The target is an Hpt domain-containing protein from a Planctomycetales bacterium.

Target sequence: MSPPATPIDLDNALNRLGSRVKLLRDMMDMFLEDNQPMLAEIEQAYRNRDAEAMSRTAHSLKSLVGVFDATECMAAALAVEQYGNECDFEAAENGIKVLKAKIALLVEVIETEREKFAVD

Starting nanobody sequence: QVQLVESGGGLVQAGGSLRLSCAASGFSVSTDNMYWYRQAPGKEREWVAAIFAWSGRTEYADSVKGRFTISRDNAKNTVYLQMNSLKPEDTAVYYCYVLINGDYWGQGTQVTVSA

Modelled complex:
């Protein structure tokens, strides 16, 4: 079994959610539905030089992916949040590219893992 | 520095109510997922309730659903657990928890429900 493209910890995620498989799957569905709109909002905030909106949305995305212990996505989202707090749009450009790449990997991993919870 | 401080526990008769508070510092309760857990003597810590930041969605363990309500007051940076219709099996130490850059637990507050 190959290591996942980006690290997650679904056993720990289940423990945090009371071992409720349906709830974990609902969180996966929310992530799969919401990740692109949230990234688009971050990109629009960057284009508008709206540091507060960029930081706020990056923080929300961090909390969403944190459900899965997606540590690389969490770190990438935190970096974008911090660049927004500092109004560092030069660093934010690359930070957003990294975040998008990590989210794309997480989407693939969650799509694969979600199939394992399709027993409803 | 992230800190969570629970309060509001105590001794209450079955059928009674308590409201637990979790005062947070070092982060905003409006922007991070917040959880309540409990641990009864000799048992493993179990999840009780969650409030999710991005959606505001709340979720509950089956054993407390309909009796307990998690909520937050962003101005006071505090999360609450309103516990109604308490039963002796609700007796436990209650902890609030957040995952930010790591796991953060409060010290816990004792709830004892007498028959």
């Amino acid at each position: 079994m190959s290591p996942p493209a980006t690290p997650i910890d679904l056993d720990n995620a289940l423990n945090r959610l009371g071992s409720r498989v349906k709830l974990l799957r609902d969180m996966m569905d929310m992530f799969l539905e919401d990740n692109q709109p949230m990234l688009a909002e971050i990109e629009q905030a960057y284009r508008n030089r709206d540091a507060e909106a960029m930081s706020r949305t990056a923080h929300s995305l961090k909390s969403l992916v944190g459900v899965f212990d997606a540590t690389e996505c969490m770190a990438a989202a935190l970096a974008v949040e911090q660049y927004g707090n500092e109004c560092d749009f030069e660093a934010a450009e690359n930070g957003i590219k990294v975040l998008k790449a990590k989210i794309a990997l997480l989407v693939e991993v969650i799509e694969t893992e979600r199939e394992k919870f399709a027993v409803d | 520095q992230v800190q969570l401080v629970e309060s509001g526990g105590g001794l209450v008769q079955a059928g009674g109510s308590l409201r637990l508070s979790c005062a947070a510092s070092g982060f905003s309760v409006s922007t991070d997922n917040m959880y309540w857990y409990r641990q009864a003597p000799g048992k493993e810590r179990e999840w009780v309730a969650a409030i999710f930041a991005w959606s505001g969605r709340t979720e509950y363990a089956d054993s407390v659903k309909g009796r307990f309500t998690i909520s937050r007051d962003n101005a006071k940076n505090t999360v609450y657990l309103q516990m109604n219709s308490l039963k002796p099996e609700d007796t436990a130490v209650y902890y609030c928890y957040v995952l930010i850059n790591g796991d953060y637990w409060g010290q816990g507050t004792q709830v004892t429900v007498s028959a």

All structures and binding outcomes here are model predictions, and experiments might show otherwise.

The first mutant changes the nanobody's tryptophan 54 to isoleucine (numbering runs sequentially along each chain). In the starting design, our incumbent, this CDR2 residue rests against the target's Met30 and Leu64. Is the mutant predicted to be worse at binding?

Prediction: No, it is equivalent. Ile54 keeps the target's Met30 and trades Leu64 for Ser60, so a smaller nonpolar side chain seems to suffice. The incumbent stays.

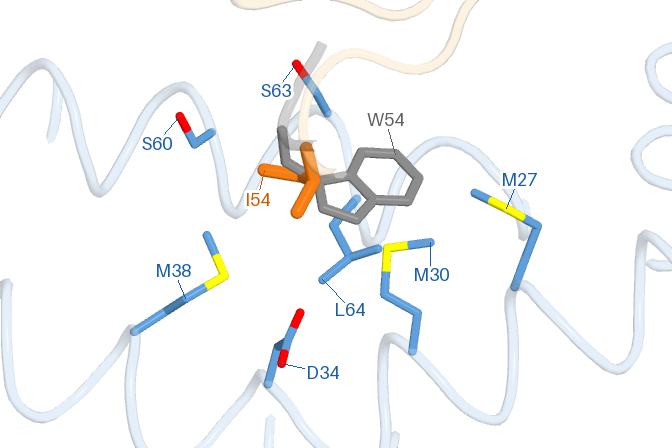
Tryptophan 54 to isoleucine near the target's Met30, Ser60 and Leu64, with the old side chain gray, the new one orange and target residues blue. These views use one predicted model apiece and draw its polar contacts as dashes; the text counts only contacts that most of the models share.

In CDR3, Tyr97 lies against the target's Arg16. True or false: changing tyrosine 97 to methionine weakens predicted binding.

Prediction: False; binding is roughly equal. Met97 also lies against Arg16, which suggests that this contact needs no aromatic ring. The change is not kept.

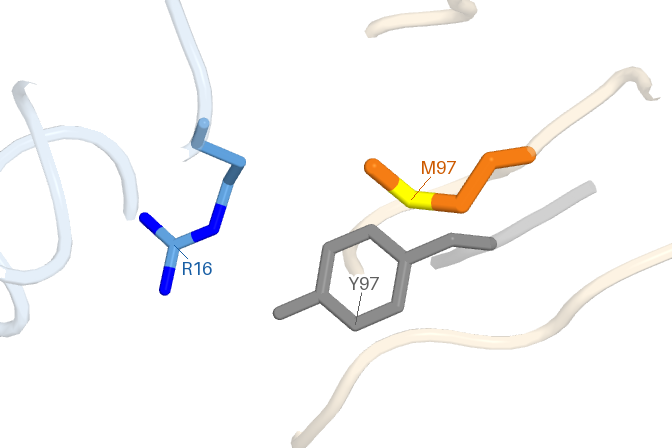
Tyrosine 97 to methionine beside the target's Arg16.

Return to Trp54 and its target partners, Met30 and Leu64. Does changing tryptophan 54 to lysine leave predicted binding better or worse than the incumbent's?

Prediction: Worse. The mutant has no reliable modelled placement, so its contacts are unknown. A plausible reason is that a charged amine pays to shed water beside these oily side chains, a cost isoleucine avoids.

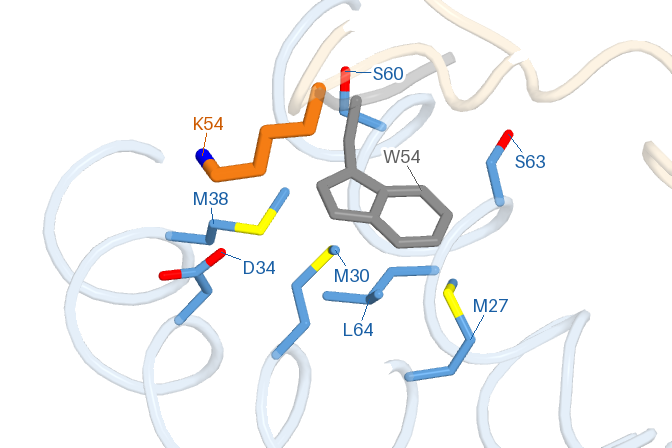
Tryptophan 54 to lysine near the target's Met30 and Leu64.

Leu99, in CDR3, touches the target's Met74. Is the target expected to be bound less tightly after changing leucine 99 to valine?

Prediction: No, equally tightly. The shorter Val99 leaves Met74 and only grazes the target's Arg16 and Ser63, so the Met74 contact probably contributes little. Leucine remains.

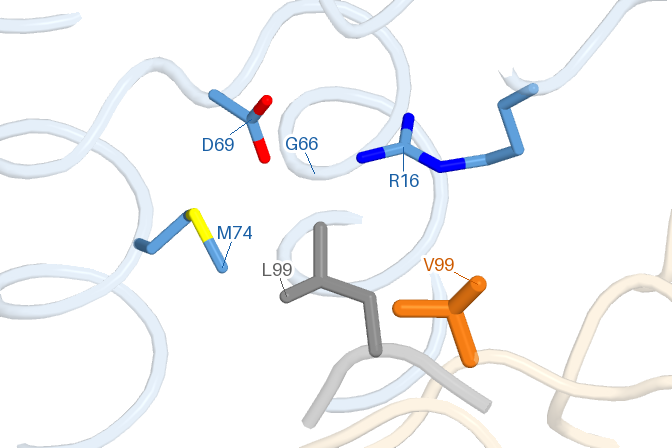
Leucine 99 to valine, with the target's Arg16 and Met74.

What is the expected outcome of changing tryptophan 54 to methionine, again at the contact with the target's Met30 and Leu64?

Prediction: Probably unchanged binding. Met54 meets the target's Met38 and Leu64, while the binder's Arg57 loses its packing against Asp26. With isoleucine and methionine tolerated and lysine not, nonpolar character appears to matter more than shape. Tryptophan stays.

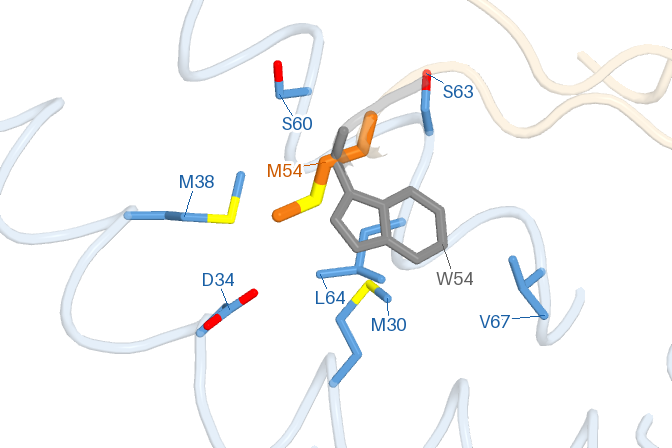
Tryptophan 54 to methionine among the target's Met30, Met38 and Leu64.

Now take aspartate 32 to leucine, tyrosine 35 to arginine and arginine 57 to lysine together. In CDR1, Asp32 hydrogen-bonds to the target's His59 and Tyr35 touches its Arg16. In CDR2, Arg57 forms a salt bridge with the target's Asp26 and lies along Met27 and Met30. Is this mutant predicted to bind worse than the incumbent?

Prediction: Yes, it is worse, and no dependable pose emerges. Leucine cannot make aspartate's hydrogen bond, and Arg35 could repel the target's Arg16, but no single change can be blamed.

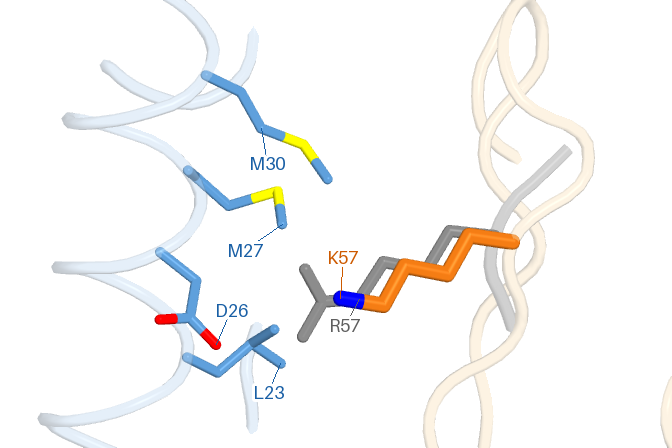
Arginine 57 to lysine, laid onto the earlier design's pose, near the target's Asp26, Met27 and Met30.

Consider Leu99 again, against the target's Met74. True or false: changing leucine 99 to arginine makes modelled binding less tight.

Prediction: False; binding is roughly equal. Arg99 gains a salt bridge to the target's Asp69 but sits against the like-charged Arg16. Elsewhere, the binder's Phe52 picks up Val67, Asp32 loses its hydrogen bond to His59, and Arg57 loses its packing against Asp26. Gains and losses may cancel, and the incumbent stands.

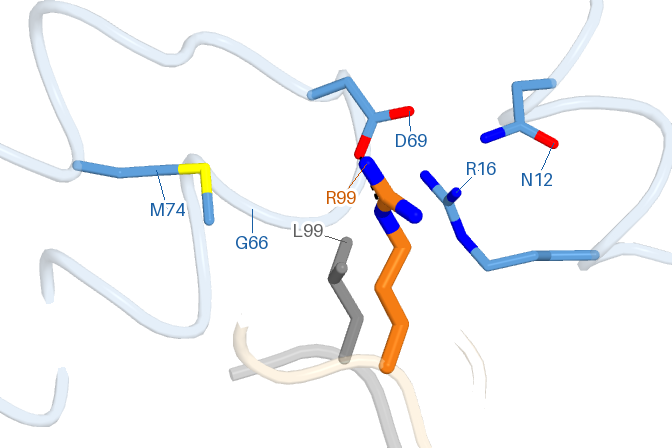
Leucine 99 to arginine, with the target's Arg16, Asp69 and Met74.

Ala53, in CDR2, only brushes the target's Ser63. Does changing alanine 53 to glycine leave predicted binding better or worse?

Prediction: Better, and this mutant becomes the incumbent. Gly53 has no lasting target contact, but the pose shifts. The binder's Thr31 backbone now hydrogen-bonds to the target's Ser60, and Trp54 reaches Pro37 and hydrogen-bonds to Glu41. In exchange, Trp47 leaves the target's Gly18 and Arg57 gives up Asp26. Removing a methyl group may give the loop room or freedom to settle differently.

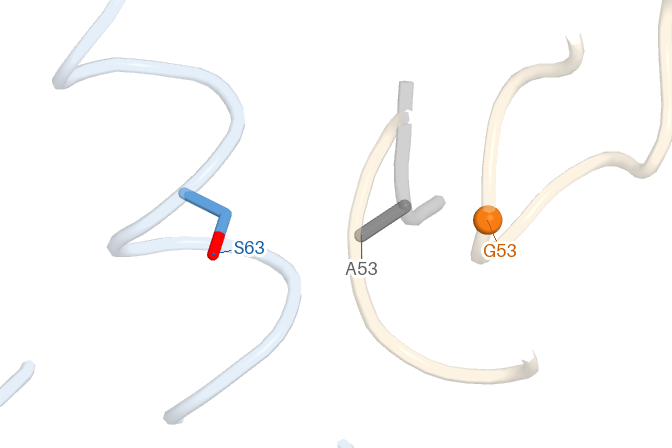
Alanine 53 to glycine beside the target's Ser63.

The next mutant combines tyrosine 35 to arginine, tyrosine 97 to leucine and asparagine 101 to serine. Tyr35 now rests on the target's Met27, Tyr97 touches and hydrogen-bonds to its Arg16, and Asn101 in CDR3 has no regular partner. Is the target expected to be bound less tightly?

Prediction: Yes, less tightly, with no trustworthy pose to inspect. Arg35 would put a charge against methionine, and Leu97 lacks a hydroxyl for hydrogen bonding. Both mutants with Arg35 have fared poorly, though neither isolates it.

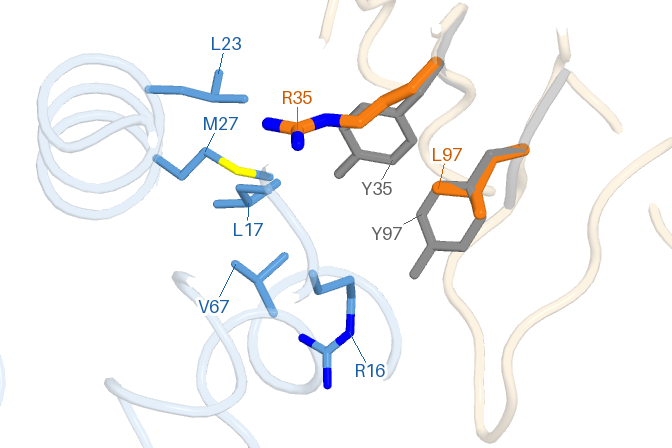
Tyrosine 35 to arginine and tyrosine 97 to leucine, laid onto the earlier design's pose, near the target's Arg16 and Met27.

Ser55, in CDR2, skims the target's Met30 and Asp34. What is the expected outcome of changing serine 55 to arginine?

Prediction: Probably unchanged binding. Arg55 only grazes Asp34 and forms no salt bridge, so a nearby opposite charge seems not to be enough. Serine stays.

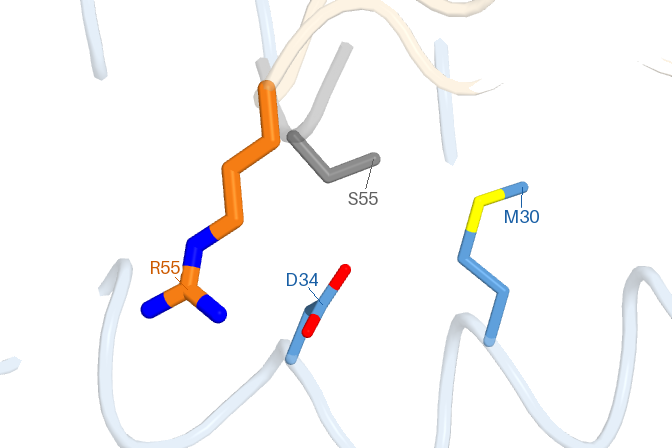
Serine 55 to arginine near the target's Met30 and Asp34.

Now combine asparagine 33 to tyrosine, asparagine 101 to methionine and aspartate 103 to glutamine. Asn33, in CDR1, lightly touches the target's Met27, Leu64 and Val67. In CDR3, Asn101 is unpartnered and Asp103 forms a salt bridge with the target's Arg16. Is this mutant predicted to bind worse?

Prediction: No, it is equivalent. Tyr33 settles against the target's Met27, Met30 and Leu64, Met101 meets Lys62, and Gln103 touches Arg16 without the charge pairing. Added packing may offset the lost salt bridge. None of these changes is kept.

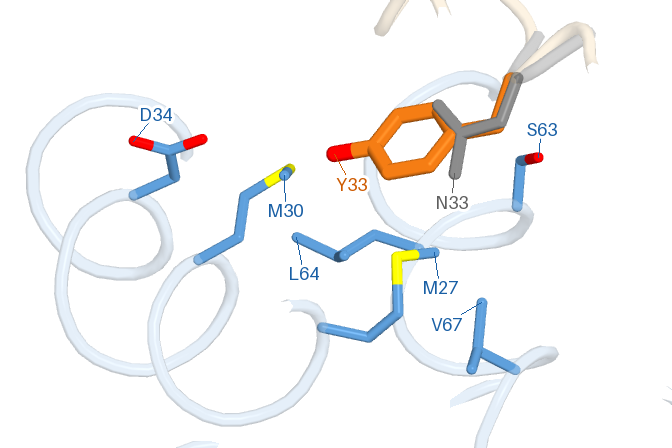
Asparagine 33 to tyrosine among the target's Met27, Met30 and Leu64.

The binder's Asp32 now hydrogen-bonds to both His59 and Ser63 of the target. True or false: changing aspartate 32 to tyrosine lowers predicted affinity.

Prediction: True, it binds far less tightly, and the model cannot place it with confidence. A bulky ring probably cannot fit or reproduce the bonds of a compact carboxylate. This change comes alone, so the loss belongs to position 32.

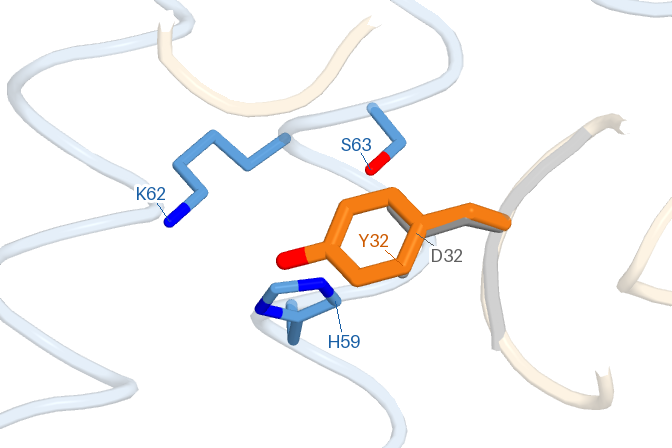
Aspartate 32 to tyrosine, laid onto the earlier design's pose, near the target's His59, Lys62 and Ser63.

Glu59, in CDR2, sits close to the target's Asp26, which is also negative. Does changing glutamate 59 to threonine leave predicted binding better or worse?

Prediction: Far better, giving a new incumbent. Thr59 fits against the target's Asp26 and hydrogen-bonds to both it and Lys22, while the binder's Tyr35 gains Leu23. The likely benefit is twofold: a repulsion disappears, and a hydroxyl that can both donate and accept hydrogen bonds takes its place.

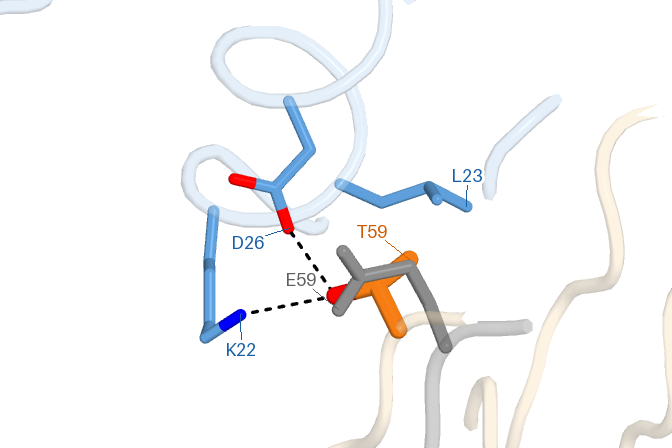
Glutamate 59 to threonine, with the target's Lys22, Leu23 and Asp26.

Take asparagine 33 to glycine, phenylalanine 52 to aspartate and threonine 59 to arginine together. Asn33 brushes the target's Met27 and Leu64, Phe52 in CDR2 covers its Met27 and Met30, and Thr59 bonds to its Lys22 and Asp26. Is the target expected to be bound less tightly?

Prediction: Yes, less tightly. Arg59 forms a salt bridge with the target's Asp26, but Gly33 holds no contact, and Asp52 keeps only Met30 while approaching the like-charged Asp34. The binder's Tyr35 loses Leu23 and Met27, and its framework Tyr37 loses Leu17. The lost nonpolar packing plausibly outweighs the new salt bridge, though the changes cannot be separated.

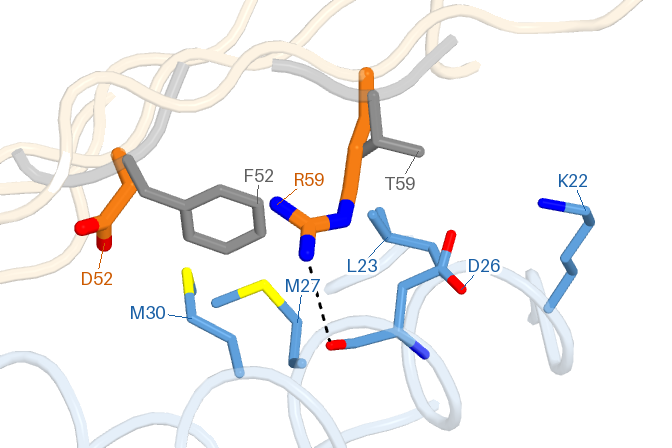
Threonine 59 to arginine and phenylalanine 52 to aspartate, near the target's Lys22, Asp26, Met27 and Met30.

Another mutant joins aspartate 32 to glycine, tyrosine 35 to glutamate and arginine 57 to lysine. Asp32 bonds to the target's His59 and Ser63, and Tyr35 covers its Leu23 and Met27. Arg57 now lies along the target's Met30, with salt bridges to Glu33 and Asp34. What is the expected outcome?

Prediction: Probably greatly diminished binding. Lys57 preserves arginine's contacts, whereas Gly32 and Glu35 retain only glancing ones. The binder's Thr31 gains contacts with His59 and Ser63, but Tyr37 loses Leu17, Thr59 loses Lys22, and Tyr97 loses its packing against Arg16. Suspicion falls on positions 32 and 35, without singling out either.

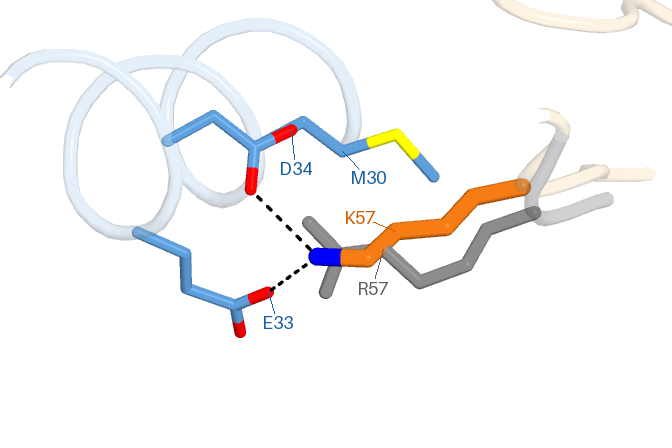
Arginine 57 to lysine beside the target's Met30, Glu33 and Asp34.

Stay with Arg57 and its target partners, Met30, Glu33 and Asp34. Is the mutant with arginine 57 to tyrosine predicted to bind worse than the incumbent?

Prediction: Yes, it is far worse. Tyr57 still touches Met30, but both salt bridges vanish, and the binder's Tyr37 loses the target's Leu17. This acidic patch appears to need a positive partner.

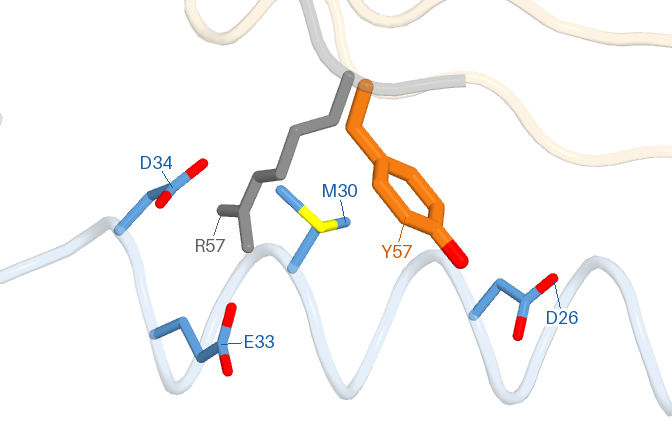
Arginine 57 to tyrosine near the target's Met30, Glu33 and Asp34.

Now try asparagine 33 to glutamine, arginine 57 to lysine and asparagine 101 to aspartate. Asn33 skims the target's Met27 and Leu64, Arg57 holds its Met30, Glu33 and Asp34, and Asn101 grazes its Lys62. True or false: this mutant is predicted to bind less tightly.

Prediction: False; it binds more tightly and becomes the incumbent. Gln33, one carbon longer, hydrogen-bonds to the backbone and side chain of the target's Ser63 and touches Leu64, which the binder's Phe52 now also reaches. Lys57 keeps the Met30 contact and both salt bridges, and Asp101 has no stable partner. Gln33 is the likeliest contributor, but it is not tested alone.

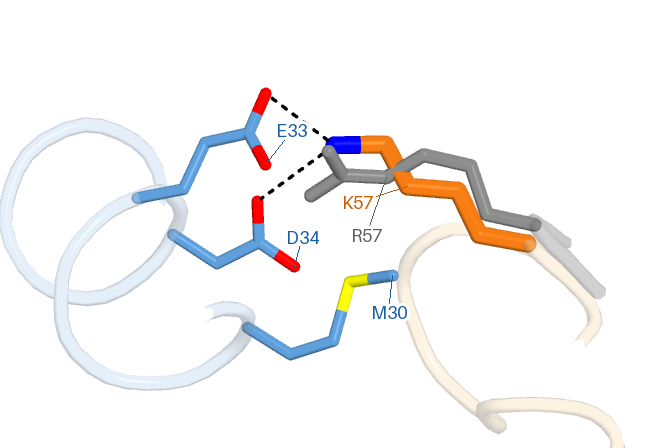
Arginine 57 to lysine, with the target's Met30, Glu33 and Asp34.

Ser30, in CDR1, makes only slight contact with the target's Ser60. Does changing serine 30 to glycine leave predicted binding better or worse?

Prediction: Neither; binding looks about equal. Gly30 brushes Ser60 too, suggesting that the side chain adds little. Serine remains.

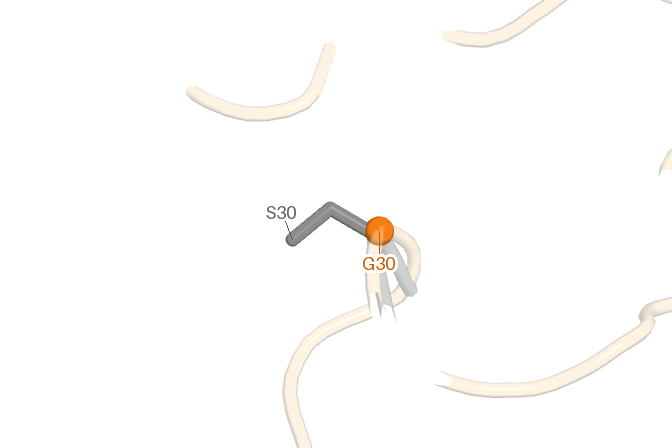
Serine 30 to glycine, with no target residue close enough to be drawn.

The best design overall therefore carries alanine 53 to glycine, glutamate 59 to threonine, asparagine 33 to glutamine, arginine 57 to lysine and asparagine 101 to aspartate. It is predicted to bind far better than the starting design, through a confidently modelled interface.

Final sequence: QVQLVESGGGLVQAGGSLRLSCAASGFSVSTDQMYWYRQAPGKEREWVAAIFGWSGKTTYADSVKGRFTISRDNAKNTVYLQMNSLKPEDTAVYYCYVLIDGDYWGQGTQVTVSA

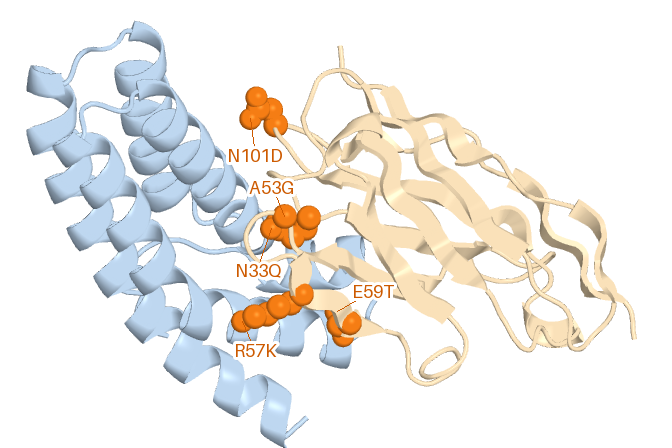
The whole final complex, with the target pale blue, the binder pale orange and side chains that differ from the start as orange spheres.

What, then, does this target want? The predictions favor nonpolar cover for its helical Leu17, Leu23, Met27, Met30 and Leu64, supplied by the binder's Tyr35, Trp47 and Phe52. Position 54 prefers a hydrophobic side chain, and in the pose that follows from Gly53, tryptophan there reaches the target's Pro37, Met38 and Glu41.

Around that core, they favor matched polar partners on the binder: aspartate at 32 for the target's His59 and Ser63, probably glutamine at 33 for Ser63, lysine or arginine at 57 for Glu33 and Asp34, and threonine at 59 for Lys22 and Asp26. The binder's Tyr37, Tyr97 and Leu99 meet the target's Arg16, though 97 and 99 tolerate change in the starting pose.

The predictions argue against a negative charge at binder position 59, tyrosine at 32 or 57, and lysine at 54. Charges at 35 and 52 also look unwise, although that evidence comes only from combined changes.